# Antibody substitutions against elongation factor 1-beta

The binder covers a patch of strands and loops on elongation factor 1-beta from Thermoplasmata, where an acidic loop lies near a hydrophobic turn with a phenylalanine at its tip. The target sequence may represent a single domain, and the binder is an antibody Fv. All structures and binding effects here are computed rather than measured, and may be mistaken.

Target: MAEIYSVYELFPDGDSADVATIAAAVAKAVPAGVEVKKTEVREHVFGLKKVYAEFLLNADDEMIGSKLEDALSGIEGVGSIECVSSTNV

Starting design: VH: DVKLVESGGGLVKLGGSLKLSCAASGFKSKYALYSWVRQTPEKRLELVATIRARKGSTYHPDTMKGRFTISRDNAKNTLYLQMSSLKSEDTALYYCARYENYSNFVIAYWGQGTTLTVSS VL: DVVMTQTPLSLPVSLGDPASISCRSSQSLEEDDDDSLHHWYLQKPGQSPKLLIYKVSNRASGVPDKFSGSGSGTDFTLKISRVEAEDQGVYFCSQVVGEQETFGGGTKLEIK

Co-folded model of the target and the binder:
Amino acid sequence: MAEIYSVYELFPDGDSADVATIAAAVAKAVPAGVEVKKTEVREHVFGLKKVYAEFLLNADDEMIGSKLEDALSGIEGVGSIECVSSTNV
Amino acid sequence: DVKLVESGGGLVKLGGSLKLSCAASGFKSKYALYSWVRQTPEKRLELVATIRARKGSTYHPDTMKGRFTISRDNAKNTLYLQMSSLKSEDTALYYCARYENYSNFVIAYWGQGTTLTVSS
Amino acid sequence: DVVMTQTPLSLPVSLGDPASISCRSSQSLEEDDDDSLHHWYLQKPGQSPKLLIYKVSNRASGVPDKFSGSGSGTDFTLKISRVEAEDQGVYFCSQVVGEQETFGGGTKLEIK
């Protein structure tokens, strides 16, 4: 079984999104085949915060990465996401 | 068309006060991170103040020493800079600036600027 | 307080020659995870500044690939492989840390 360990940062939509609510939504938003390993609210700049999250992906589904990105981008209050790293494990 | 238009600049005596305005139009969202950035006669750029438009949180560099206050009227889509106790070193071209992306914090849009001249 | 030092302050360049601008920060940009909020802006004569390079090495939309940025920590460089007349202006580096954005003093690039 091939697995991918991916790290994402989720940035709020504008200056007012409730980052704690975004972080709490991550576990419910991920598609089948994705395990949430870690979710944290971290400081960014100008008093803004971001969500840092680590995932384990079942790579038997070749589309699992794009499915995860679609799910994360769809969380209410998320303005953008960035993949920080993605590593076969 | 997106646009930032500053106004309210002029000639003010030492110790005086002035309020600058910046009208924003054409943006998909009126909520963003906005700043006032000034350019001195020596062409140096300095951040003056920053506001998170939706939440209203403000940030000022220590060098402004509480003399400048950024604010925003979200209904009018207008940014303000209230300046007081003006000094000669406050003479500058004042730009309204809008950050577009909260992952990289670049200033994507600059106005044309409005000039403040502080005279003795 | 962060200080951004640009060198040179004045950069006369022959048409078609390469150019290089250095930016040194008094404070390292690298923190916990994603901390390279170092940018370059170009202000052409009579215009407002415009974004050129963001996050060290990423070109803004519409910026030709003759512009490249590099660096880490406290030392950053902007390079122009072939200078043309439309590249004249003042180049500013900047960095965002905490609740501050600090600009370098500027480098005036002119065709000699």

Numbering is sequential along each chain. Binder residues are marked heavy or light, and unmarked residues belong to the target. Initially, both chains surround F46 in the turn, heavy CDR-H2 and CDR-H3 meet D15 in the acidic loop, and the light chain forms salt bridges with R42, K50 and E82. Each variant is compared with the template, the best design up to that point.

## 1. Heavy Y102N and light E99L

Under heavy Y102N and light E99L, predicted binding is worse. In the template, heavy Y102 in CDR-H3 lies against G14, D15 and L48, while light E99 in CDR-L3 touches F46. Losing the ring may be costly, but the variant cannot be placed reliably and neither substitution is isolated. The template stays.

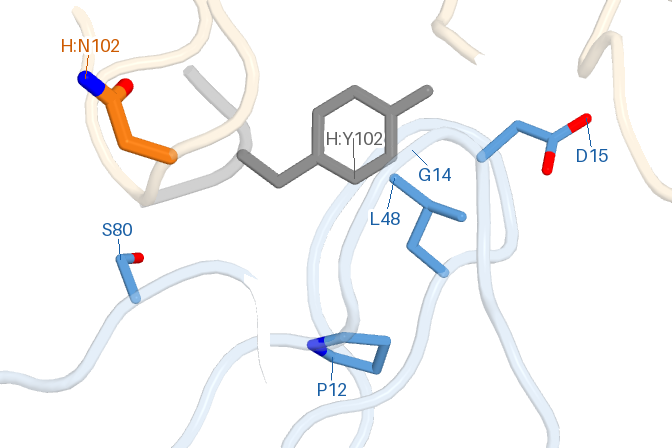
Heavy Y102N is shown near P12, G14, D15, L48 and S80, with the old side chain gray, the new one orange and target residues blue. Here and below, any dashes link polar atoms that lie close in one sampled model; the discussion ignores those that don't recur across predictions.

## 2. Heavy R54Q and light L37H

The heavy R54Q, light L37H variant is expected to lose affinity. Heavy R54 in CDR-H2 contacts D15 and S16, and light L37 in CDR-L1 rests against V45. The substitutions remove a positive charge near an aspartate and put a polar ring beside a valine. With the pose uncertain, either could be responsible, and both are dropped.

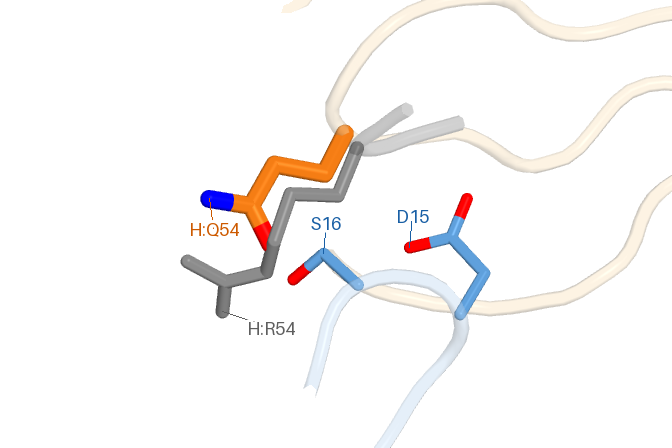
Heavy R54Q is shown with D15 and S16, the variant overlaid on the template's pose.

## 3. Heavy L33M, K55T and Y102M

With heavy L33M, K55T and Y102M, the modelled interaction is weakened. Heavy L33 in CDR-H1 touches F46, while heavy K55 in CDR-H2 and heavy Y102 both hydrogen-bond with D15. No dependable pose emerges to show what the replacements do, and none is kept.

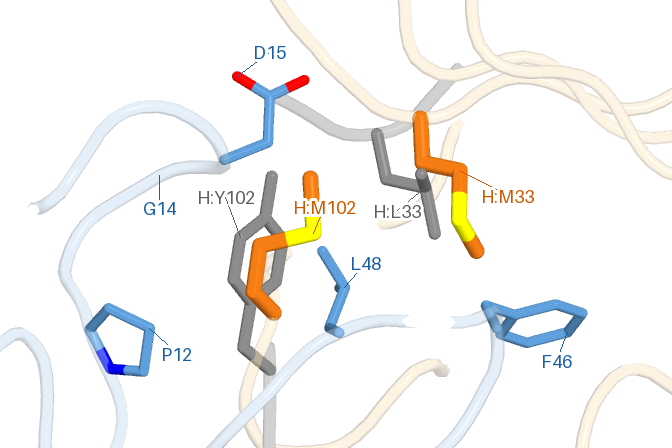
Heavy Y102M and L33M are shown with P12, G14, D15, F46 and L48.

## 4. Heavy Y31F and A53M

The predicted effect of heavy Y31F and A53M is favorable. Both original residues only graze D15. Now heavy F31 in CDR-H1 lies against D15 and L48, the backbone of heavy M53 in CDR-H2 hydrogen-bonds to D15, and heavy K30 gains a salt bridge with D13. The pair appears to seat the acidic loop more closely, and both substitutions enter the template.

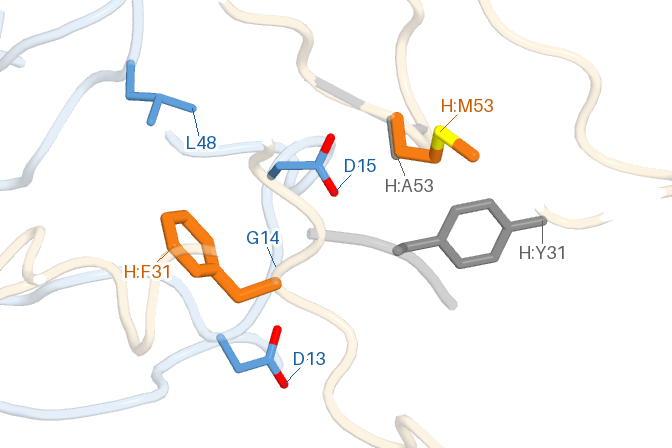
Heavy Y31F and A53M are shown with D13, G14, D15 and L48, the old binder overlaid on the new pose.

## 5. Heavy L33V

Under heavy L33V, computed binding is much better. The leucine touches F46, whereas the shorter valine contacts D15. F46 gains a contact with framework residue heavy L47 and a backbone hydrogen bond from heavy R52, while heavy S103 bonds to S80. Trimming the side chain probably lets F46 settle deeper between the chains. This variant becomes the template.

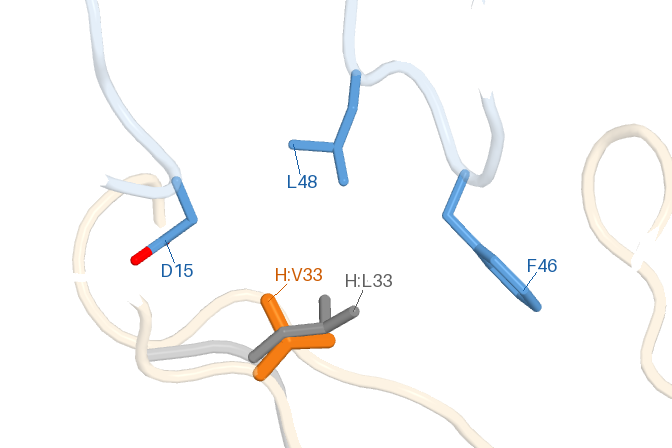
Heavy L33V is shown with D15, F46 and L48.

## 6. Heavy Y102N

The heavy Y102N variant is predicted to lose a great deal of affinity. In this template, the tyrosine contacts F11, P12, G14, H44, L48 and K49. Asparagine retains only the backbone hydrogen bond to H44, and the heavy K30 salt bridge with D13 disappears too. A polar amide seems poorly suited to this largely nonpolar spot, so the tyrosine stays.

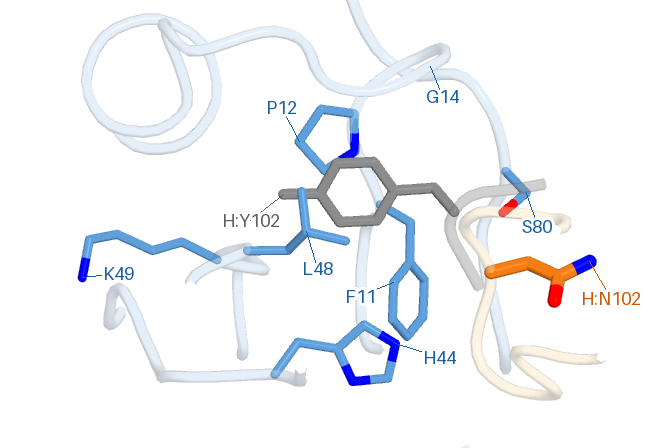
Heavy Y102N is shown with F11, P12, G14, H44, L48, K49 and S80.

## 7. Heavy R52L and R54S

With heavy R52L and R54S in CDR-H2, the modelled interaction is strengthened. Heavy L52 gives up the arginine's hydrogen bonds to the backbone of D15, F46 and G47, but still lies against D15 and L48. Heavy S54 keeps its backbone bond to D15 and adds one from its hydroxyl. A short polar group may suit this aspartate better than a long cation, though the two effects are not separated. Both are carried forward.

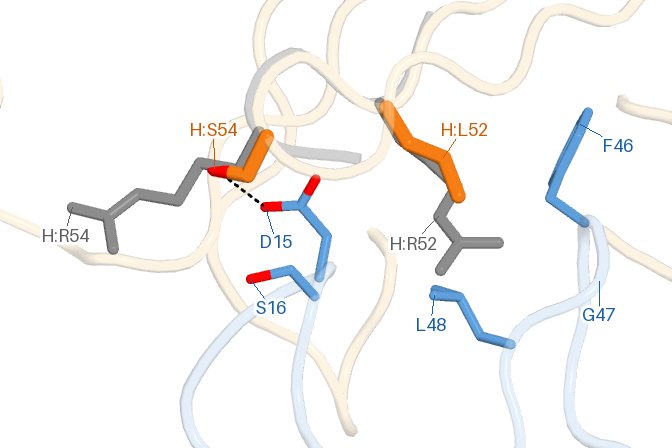
Heavy R52L and R54S are shown with D15, S16, F46, G47 and L48.

## 8. Light D33Y and Q100T

The predicted effect of light D33Y and Q100T is about neutral. Light D33 in CDR-L1 forms a salt bridge with K50 but sits near the like-charged E9, and tyrosine only brushes them. Attraction and repulsion may be lost in equal measure. Light position 100 in CDR-L3 stays marginal to F46. The template is unchanged.

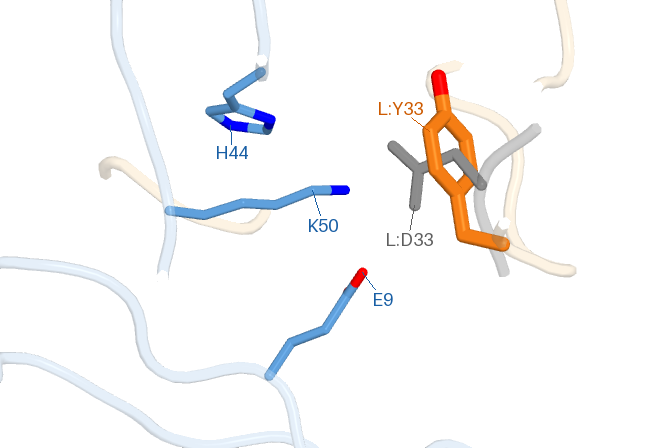
Light D33Y is shown with E9, H44 and K50.

## 9. Heavy S54K and F105K

Under heavy S54K and F105K, predicted binding is far worse. The substitutions remove the hydroxyl that bonds to D15 and the CDR-H3 ring that covers V45, F46 and L48. Burying a lysine against those hydrophobic residues is a plausible cause, but the pose is unreliable and heavy S54K may contribute. Both are discarded.

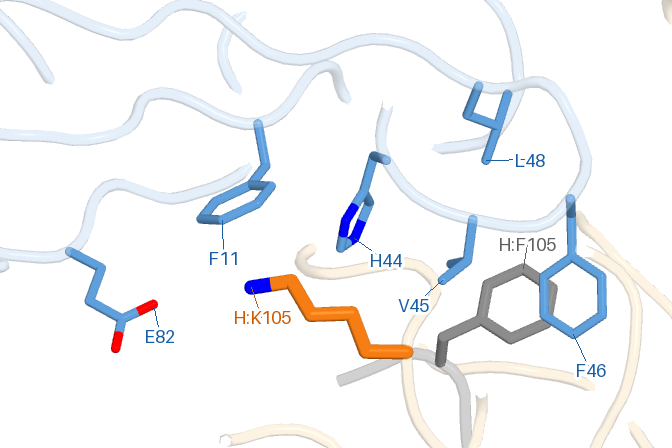
Heavy F105K is shown with F11, H44, V45, F46, L48 and E82.

## 10. Light D33Y

The light D33Y variant is expected to keep roughly the template's affinity. The tyrosine makes no lasting target contact, so the aspartate's pairing with K50, offset by nearby E9, seems to offer little net benefit. The template stays.

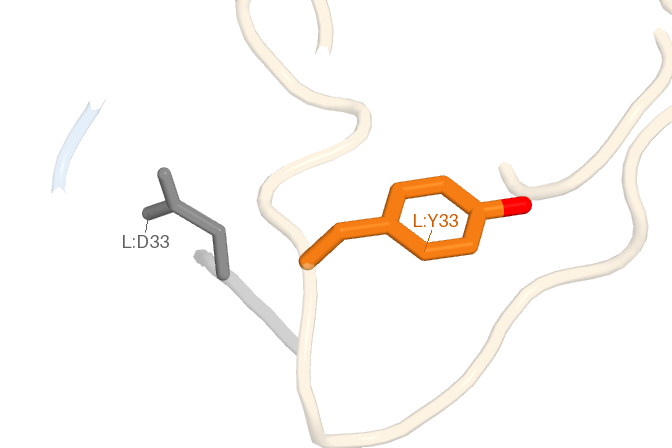
Light D33Y is shown with the old binder overlaid on the new pose and no target residue close enough to draw.

## 11. Light D34S

In the light D34S variant, the modelled interaction is preserved. This CDR-L1 residue trades a contact with V84 for a hydrogen bond to E9. A bond at the rim probably gains little over bonding to water, and the substitution is not adopted.

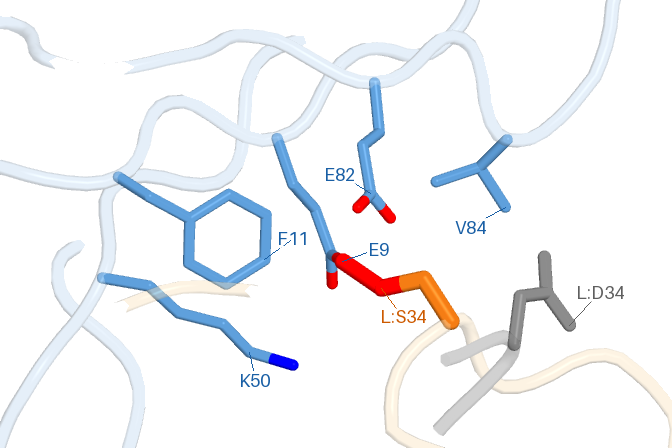
Light D34S is shown with E9, F11, K50, E82 and V84.

## 12. Light E99Y

Light E99Y has essentially no predicted effect on binding. The tyrosine touches F46, as the glutamate does, and also reaches G47, while heavy K55 picks up S16. The added contacts bring no clear benefit, so the template keeps its glutamate.

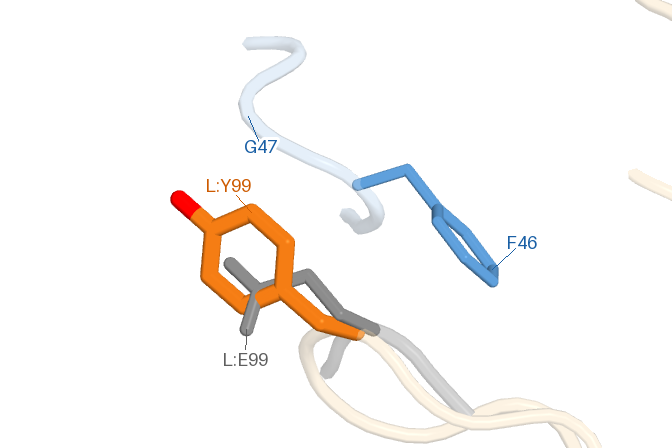
Light E99Y is shown with F46 and G47.

## 13. Heavy Y102A, heavy S103R and light D33Y

Under heavy Y102A, heavy S103R and light D33Y, computed binding is better. Heavy A102 loses much of the tyrosine's reach but keeps the backbone bond to H44 and, unlike asparagine, the contacts with F11 and P12. Heavy R103 replaces the serine's hydrogen bond to S80 with one to the I81 backbone, and lies along F11 and S80.

Light Y33 again makes no lasting contact and was neutral alone. The gain therefore probably comes from the CDR-H3 pair, where alanine may leave room for arginine. All three enter the template.

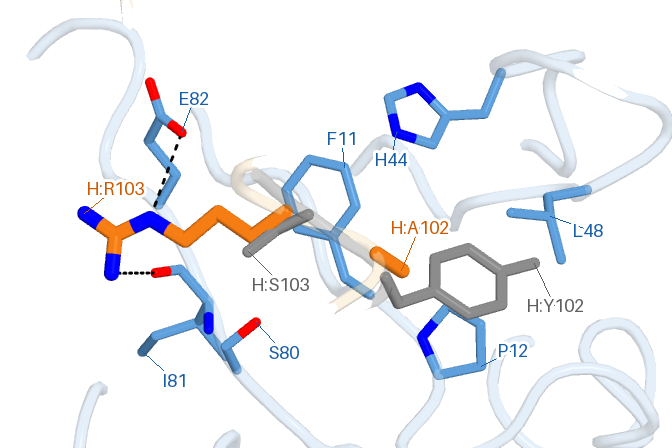
Heavy Y102A and S103R are shown with F11, P12, H44, L48, S80, I81 and E82.

## 14. Heavy A32Y, heavy F105Y and light D34N

The heavy A32Y, heavy F105Y, light D34N variant is predicted to lose affinity. Heavy Y32 in CDR-H1 keeps its backbone bond to D15, heavy Y105 still covers V45, F46 and L48, and light N34 stays marginal to K50. However, heavy F31 loses its backbone bond to D13. Added bulk in CDR-H1 or a buried hydroxyl could be responsible, but the contacts do not settle which. The template stays.

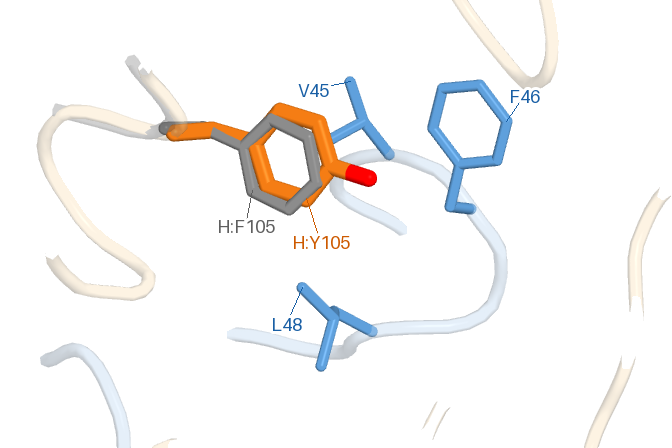
Heavy F105Y is shown with V45, F46 and L48.

## 15. Heavy F31G, heavy Y59R and light D34L

With heavy F31G, heavy Y59R and light D34L, the modelled interaction is greatly weakened. Heavy G31 loses the ring's contact with L48 and the backbone bond to D13, and the heavy K30 salt bridge goes too. Heavy R59 in CDR-H2 still touches F46 but lacks the tyrosine's bond to its backbone. Light L34 loses only a slight contact with K50. The heavy chain substitutions are the likelier causes, and none is kept.

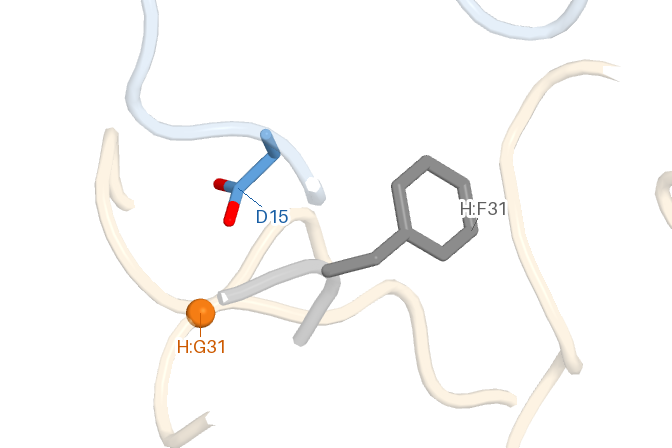
Heavy F31G is shown with D15, the old binder overlaid on the new pose.

## What the target wants

The best design is variant 13, which has a confidently modelled interface and is predicted to bind far better than the start. It carries heavy Y31F, L33V, R52L, A53M, R54S, Y102A and S103R, plus light D33Y.

Final design: VH: DVKLVESGGGLVKLGGSLKLSCAASGFKSKFAVYSWVRQTPEKRLELVATILMSKGSTYHPDTMKGRFTISRDNAKNTLYLQMSSLKSEDTALYYCARYENARNFVIAYWGQGTTLTVSS VL: DVVMTQTPLSLPVSLGDPASISCRSSQSLEEDYDDSLHHWYLQKPGQSPKLLIYKVSNRASGVPDKFSGSGSGTDFTLKISRVEAEDQGVYFCSQVVGEQETFGGGTKLEIK

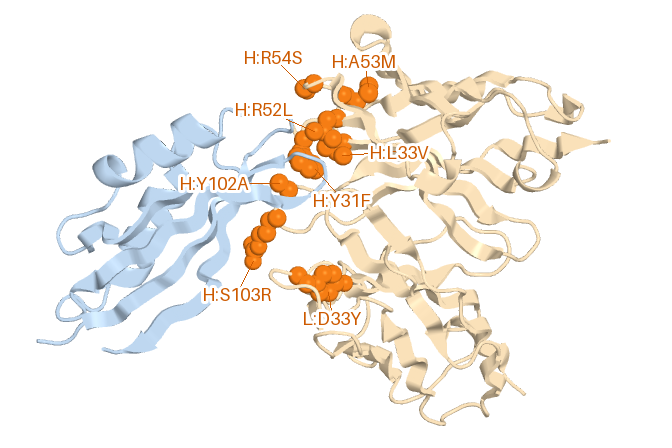
The final complex is shown with the target pale blue, the binder pale orange and side chains that differ from the start as orange spheres.

The predictions favor a hydrophobic enclosure for V45, F46 and L48, built from heavy L47, L52, Y59 and F105 with light L37 and V96. Heavy Y59 and light G98 also hydrogen-bond to the F46 backbone. Valine in place of leucine at heavy 33 is the clearest single improvement.

At the acidic loop, the favored arrangement holds D15 with the backbone of heavy 32 and 53 to 55 and a serine hydroxyl at heavy 54, while heavy K30 and F31 secure D13. Beside F11 and P12, heavy 102 appears to need nonpolar contact, for which alanine suffices when paired with heavy R103.

The predictions argue against asparagine at heavy 102. Less certainly, since these substitutions come with others, they disfavor charge or a hydroxyl at heavy 105, bulk at heavy 32, and loss of the rings at heavy 31 and 59. Light 33, 34 and 99 tolerate the single substitutions tried, with little predicted gain.